Nanobody variants against an AbrB/MazE/SpoVT family protein

The target was an AbrB/MazE/SpoVT family DNA-binding domain-containing protein from Alphaproteobacteria.

Target sequence: MAQQKRIDITNLAETAIRGHRFVSFDVAMNGHVISTIDAPLLSGRILWSQAAIHGFGDFDTTEQHQIEDQVGSAITPEPRRGH

Starting nanobody, numbered sequentially along the chain: EVQLVESGGGLVQPGGSLRLSCAASGFTVSSYIMSWVRQAPGKGLEWIGRIRPDGDTGYNPSLKSLVTISRDNSKNTLYLQMNSLRAEDTATYYCATMKDLNDPDSRDYWGQGTTVTVSS

Modelled complex:
């Protein structure tokens, strides 16, 4: 019987330059930080092919979606062009 | 009055090395996650890497062997060392802070950039 995995995101930071967004965050699995991920965002989603994953973190598609959902819930709405 | 001023760009030959500087004022560089990004002519922005307050670095996997981020806290300055430069490294390079999303008063700032041209 598979154990339920709980993924949490901590230490989420971002920078936005000319509307391009980049994030850095830690991934905790079952309460333990196992990875740090640095990645560009494209249309609010992580561009996994260009993500730097530090530590232990072979994330399958389900885990990637859980990570993206939590990042998406936490990120700042796209800034308006306001100079 | 936060300010980030990049410098050290210029013309360099392929295979050469260059160190870019980012002088900060209005905040302490060691208190923020600091990052470097670049934009080549006609291309989108490419993230290079970042350094956390505790000194931990992370890099774009495609650039990891060519770049090193460091800082000098006594000069409140961030650095980007680039080695084995190629024509595709021609770009404007920006330093930036990263916004801590758990702090509603946190903001990301970036400079005007410094231009590196790698000419064969």
């Amino acid at each position: 019987m598979a154990q339920q995995k709980r993924i949490d995101i901590t230490n989420l930071a971002e920078t936005a330059i000319r509307g391009h967004r980049f994030v850095s965050f830690d991934v905790a699995m079952n309460g333990h930080v196992i990875s740090t991920i640095d990645a560009p965002l494209l249309s609010g989603r992580i561009l996994w092919s260009q993500a730097a994953i530090h530590g232990f973190g072979d994330f399958d598609t389900t885990e990637q979606h859980q990570i993206e959902d939590q990042v998406g819930s936490a990120i700042t709405p796209e800034p308006r062009r306001g100079h | 009055e936060v300010q980030l001023v990049e410098s050290g760009g210029g013309l360099v030959q392929p295979g050469g090395s260059l160190r870019l500087s980012c002088a900060a004022s209005g905040f302490t560089v060691s208190s923020y996650i600091m990052s470097w990004v670049r934009q080549a002519p006609g291309k989108g922005l490419e993230w290079i890497g970042r350094i956390r307050p505790d000194g931990d670095t992370g890099y774009n996997p495609s650039l990891k062997s060519l770049v090193t981020i460091s800082r000098d806290n006594s000069k409140n300055t961030l650095y980007l060392q680039m080695n084995s430069l190629r024509a595709e490294d021609t770009a404007t390079y920006y330093c930036a802070t990263m916004k801590d999303l758990n702090d509603p008063d946190s903001r990301d700032y970036w400079g005007q950039g410094t231009t590196v041209t790698v000419s064969s």

Every structure and outcome here was predicted by computation, and none was measured.

When R52->N/L101->R was applied, predicted binding weakened. In the starting design, R52 in CDR2 formed a salt bridge with target D26, while L101 in CDR3 paired its backbone with target L12 and lay against target L12, E14 and I75. The variant could not be placed reliably. Arginine may have suited that partly hydrophobic patch poorly, but the two effects could not be separated.

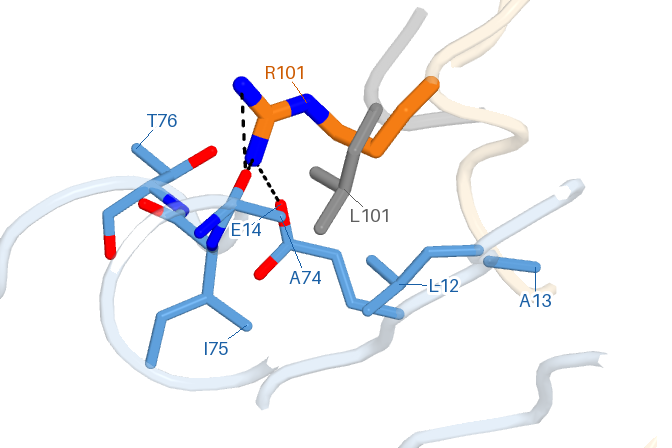
L101->R beside target L12, E14 and I75, with the old side chain gray, the new one orange and target residues blue. Only one of the repeated predictions is pictured each time, with dashes for its possible hydrogen bonds; the text counts only contacts that most of the models share.

The Y59->R variant was predicted to bind about as strongly as the working design, still the starting sequence. Both side chains at this CDR2 position only grazed target A52, so there was probably little to lose. Binder K99 lost its packing against target E14, and Y59 was retained.

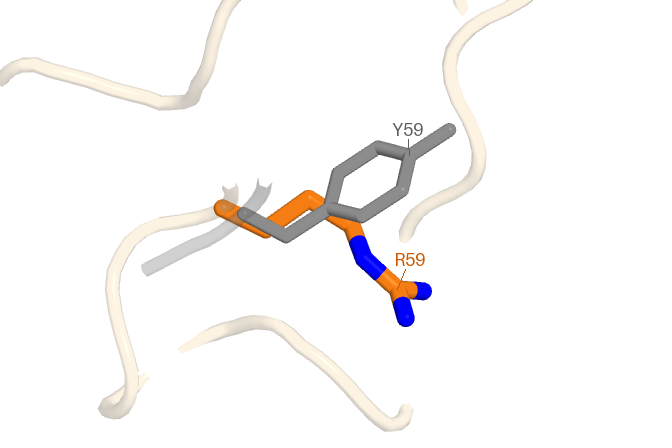
Y59->R, with no target residue near enough to be drawn.

With Y59->Q installed, the nanobody was modelled as an equivalent binder. Glutamine also just brushed target A52, suggesting that aromatic, charged and neutral polar side chains were interchangeable at this fringe. The substitution was not kept.

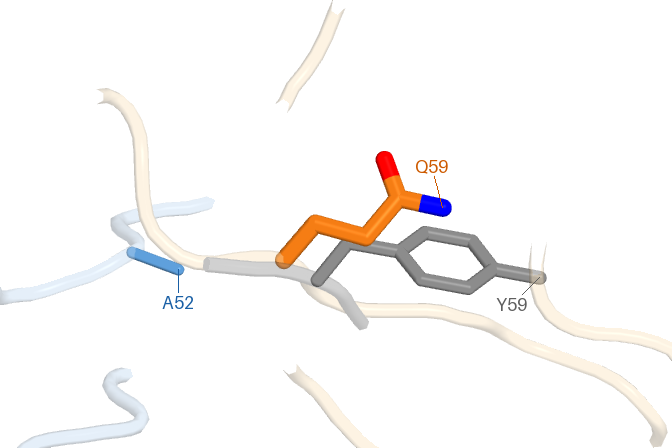
Y59->Q beside target A52.

Applying R52->K/K99->T weakened the predicted association, and the pair was dropped. K99 in CDR3 had shared a backbone hydrogen bond with target E14, rested against it and hydrogen-bonded to target T76. Lysine at 52 preserved the charge that had faced target D26, though with less reach. No dependable pose emerged to show which change mattered.

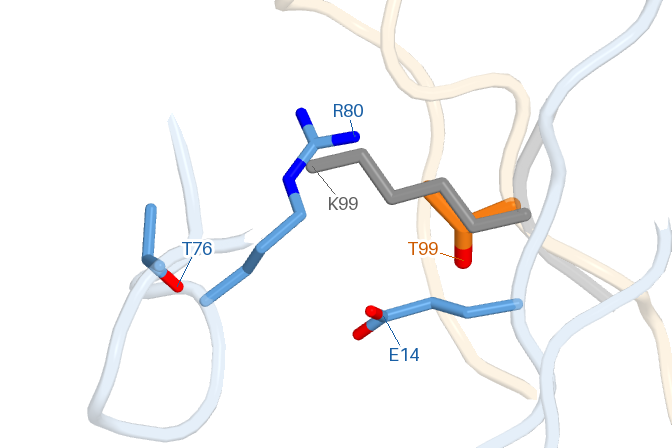
K99->T with target E14, T76 and R80.

The G58->S/D100->N variant was predicted to bind more strongly, and it became the working design. G58 in CDR2 had scarcely reached target D38 and H54, whereas serine hydrogen-bonded to both and leaned on H54. Position 100 in CDR3 only skimmed target L12 and A13, before and after. A small hydroxyl meeting polar partners was a plausible explanation, although removing the charge at 100 could also have helped.

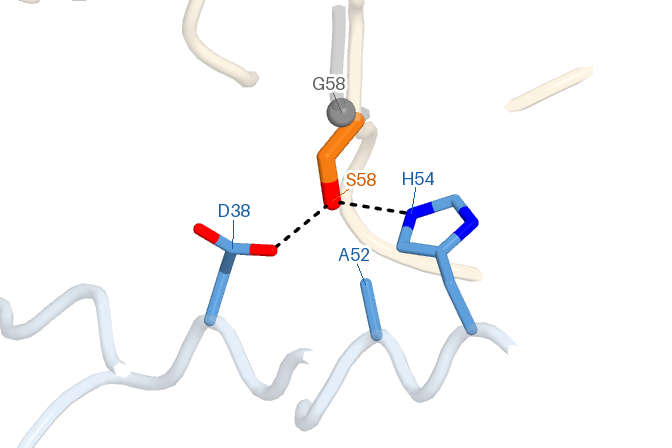
G58->S with target D38, A52 and H54.

With N102->D in place, the nanobody was expected to bind equally well. This CDR3 asparagine had made only glancing contact with target N11 and L12, and aspartate made none that persisted. The position apparently contributed little, and N102 stayed.

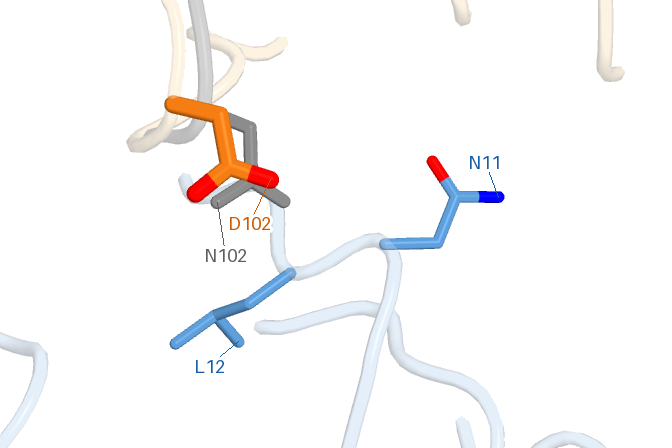
N102->D near target N11 and L12.

When S58->G/T97->S was applied, modelled binding weakened, so neither change was kept. Glycine gave up the hydrogen bonds to target D38 and H54 and merely brushed target A52. In CDR3, S97 preserved threonine's backbone hydrogen bond to target T15, and framework L45 gained contact with target F22. This again pointed toward the serine at 58, without isolating it.

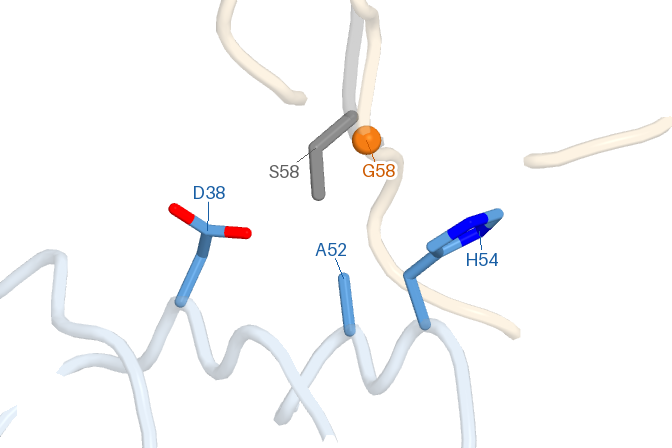
S58->G with target D38, A52 and H54.

The R50->H/M98->K variant was predicted to bind far less strongly than the working design and was discarded. R50 in CDR2 had lain against target D38 in a salt bridge, and M98 in CDR3 had covered target strand residues A13, E14, V23 and S24. A charge pair and a nonpolar contact were altered together, and no reliable complex was obtained.

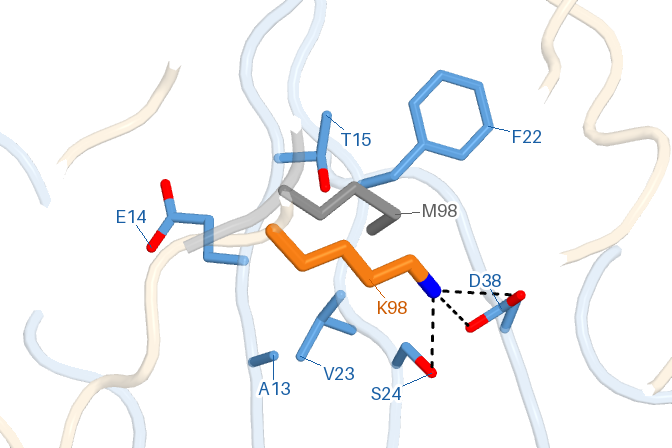
M98->K among target A13, E14, T15, F22, V23, S24 and D38.

With R52->K/K99->H installed, computed binding was about the same, and the working design stood. K52 lost the salt bridge and only grazed target S24, D26 and T36. H99 kept the backbone bond to target E14, while binder D108 lost its bond to the target A16 backbone. The bridge at 52 thus looked dispensable, casting suspicion on threonine in the earlier R52->K/K99->T variant.

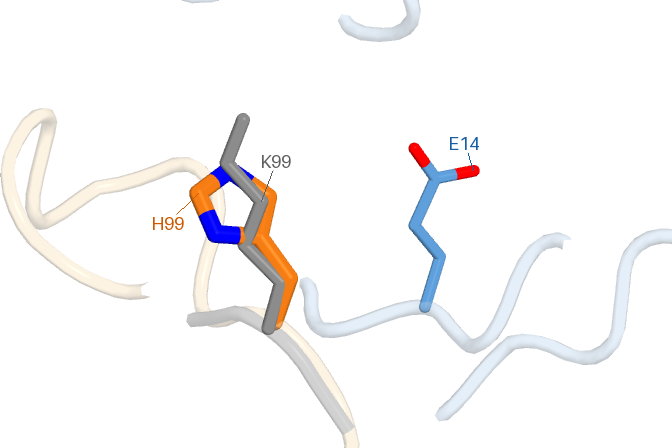
K99->H beside target E14.

When M98->K was applied alone, predicted binding fell sharply, and no trustworthy pose remained. Lysine resembles methionine in length and flexibility, so the likely problem was burying a charge against target A13, V23 and their strand neighbours. The substitution was rejected.

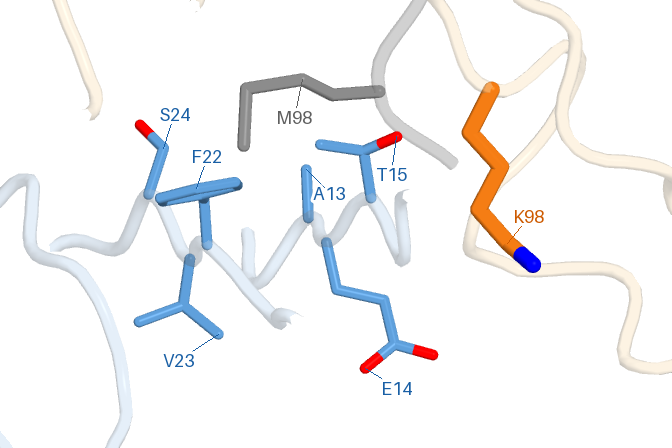
M98->K laid onto the earlier design's pose, with target A13, E14, T15, F22, V23 and S24.

The R50->H variant was likewise predicted to bind far less strongly, and it was set aside. It found no convincing placement. Histidine is shorter than arginine and mostly uncharged, so it probably could not sustain the salt bridge to target D38. Each half of R50->H/M98->K was therefore damaging by itself.

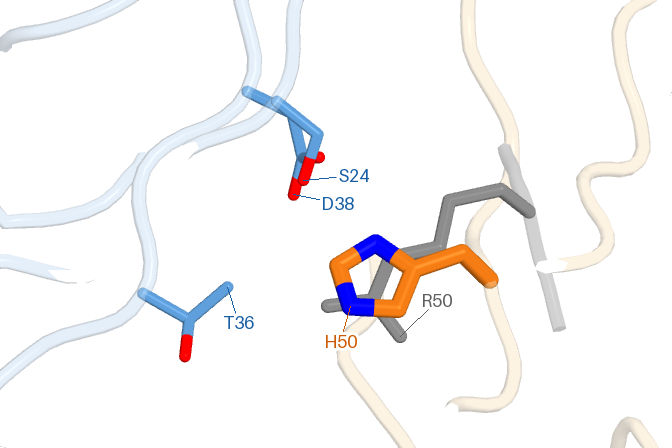
R50->H with target S24, T36 and D38.

With D108->P installed, the nanobody was modelled as a much poorer binder, and D108 was retained. This CDR3 aspartate had hydrogen-bonded to the backbone of target A16, and the variant had no reliable pose. Since R52->K/K99->H had lost that bond without a net penalty, proline's restriction of the loop backbone may have mattered more.

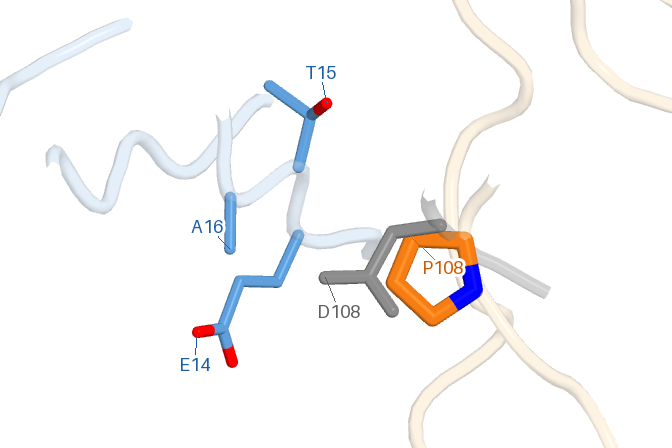
D108->P beside target E14, T15 and A16.

When M98->Y was applied, predicted binding strengthened, and tyrosine entered the working design. It kept methionine's contacts with target A13, E14, V23 and S24 and extended to T15 and F22. Elsewhere, binder A96 met target I17, while binder P61 lost contact with target Q50 and binder Y94 lost its hydrogen bond to target R18. Tyrosine's combination of a broad ring and an uncharged polar tip may have suited this mixed surface.

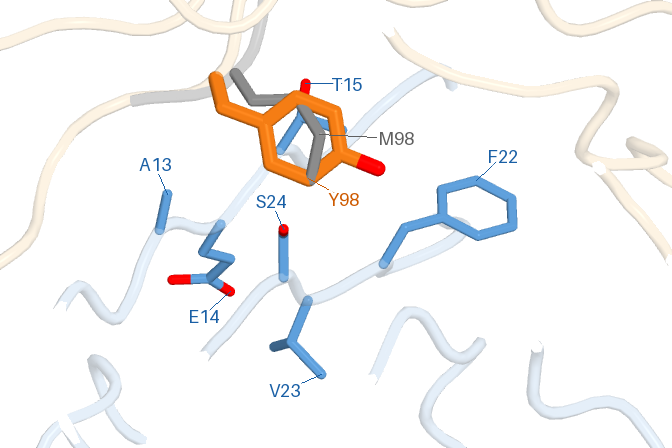
M98->Y among target A13, E14, T15, F22, V23 and S24.

The R50->Y/L101->I variant was expected to bind far more weakly than the working design and was dropped. Tyrosine removed the charge facing target D38, and isoleucine changed the branching of the side chain against target L12, E14 and I75. No dependable pose resulted. Given R50->H, losing arginine was the likelier cause, though isoleucine was not cleared.

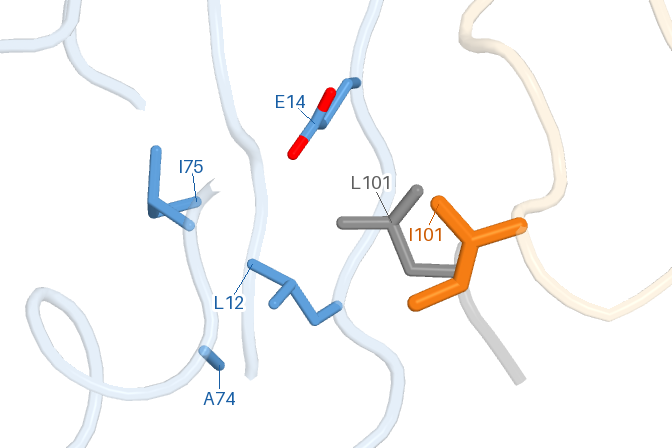
L101->I with target L12, E14, A74 and I75.

With Y98->F in place, the nanobody was predicted to be a far weaker binder, so Y98 stayed. Phenylalanine touched the same target residues as tyrosine, and the only contact lost was the hydrogen bond from framework Q39 to target R18. The tyrosine hydroxyl apparently mattered, but the contacts did not explain so large a drop.

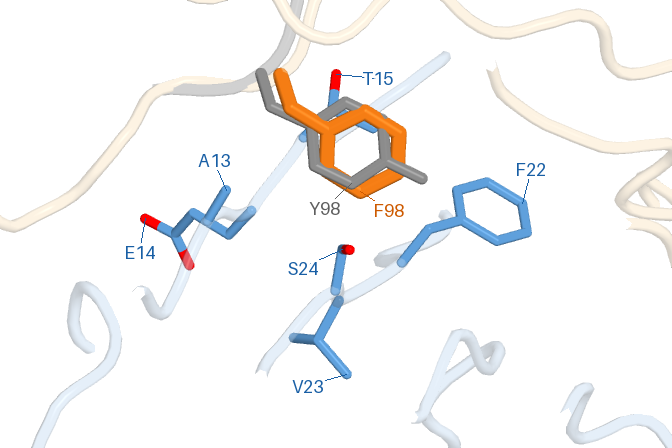
Y98->F among target A13, E14, T15, F22, V23 and S24.

Applying K99->Y/L101->Y left modelled binding essentially unchanged, and the pair was not adopted. The backbone bonds to target E14 and L12 survived. Y99 rested on target P79 instead of E14, while Y101 kept leucine's contacts and added a hydrogen bond to target E14. Binder Y109 reached target G82, but binder Y98 lost target F22 and binder R107 approached the like-charged target R80. Gains and losses may have cancelled.

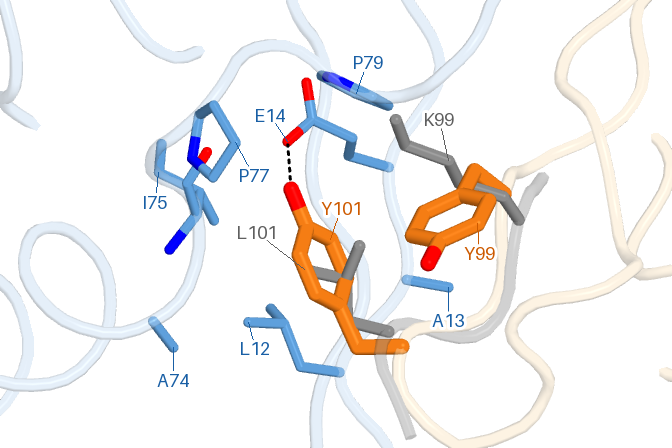
K99->Y/L101->Y with target L12, E14, I75, P77 and P79.

The R52->N/Y98->M variant was predicted to bind much less strongly and was rejected. N52 lost the bridge to target D26 and held no lasting contact, while M98 did not reach target F22. Binder Q39 and A96 lost their links to target R18 and I17, although binder S58, P61 and Y94 regained contacts with target H54, Q50 and R18. Undoing the tyrosine probably contributed, but asparagine's share remained unknown.

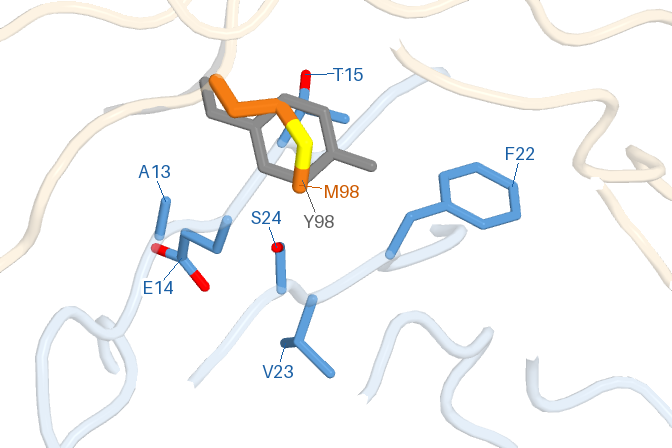
Y98->M among target A13, E14, T15, F22, V23 and S24.

With I33->F/T57->L installed, the nanobody was computed to be an equivalent binder, and neither change was kept. In CDR1, F33 settled against target N11, A13 and S24, where isoleucine had only skimmed A13 and S24. In CDR2, L57 grazed target H54, whereas threonine had lacked a steady partner. Binder Y98 lost target F22 and S24, so contact seemed to have been redistributed with no net gain.

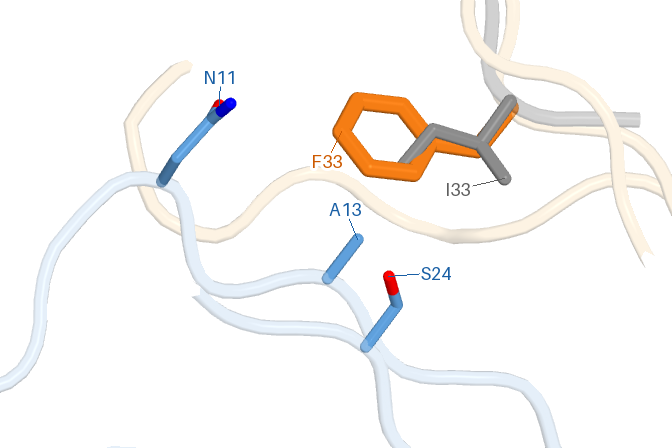
I33->F beside target N11, A13 and S24.

The best design overall carried G58->S/M98->Y/D100->N. It was predicted to bind far better than the starting nanobody, with moderate confidence in its modelled interface.

Final sequence: EVQLVESGGGLVQPGGSLRLSCAASGFTVSSYIMSWVRQAPGKGLEWIGRIRPDGDTSYNPSLKSLVTISRDNSKNTLYLQMNSLRAEDTATYYCATYKNLNDPDSRDYWGQGTTVTVSS

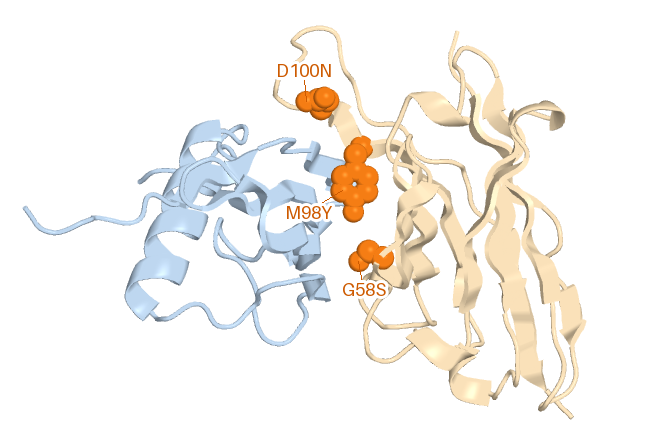
The final complex, with the target pale blue, the binder pale orange and side chains that differ from the start as orange spheres.

The predictions favored a binder whose CDR3 ran along target L12 to A16, with backbone hydrogen bonds from positions 97, 99 and 101. Framework V37, L45, W47 and W110 covered the region around target I17 and F22, though none was varied. The clearest side-chain preferences were arginine at 50, opposite target D38, and tyrosine at 98, spanning target A13 to T15 and F22 to S24. Serine at 58, also bonding to target D38, was favored together with asparagine at 100.

The predictions argued against replacing R50, putting lysine or even phenylalanine at 98, or introducing proline at 108. Leucine or tyrosine suited 101, while arginine and isoleucine there appeared only in losing pairs, as did asparagine at 52 and threonine at 99. The changes tried at 33, 57, 59 and 102 were tolerated but brought no predicted gain, and added contacts offered no net benefit when Y98 lost part of its own footprint.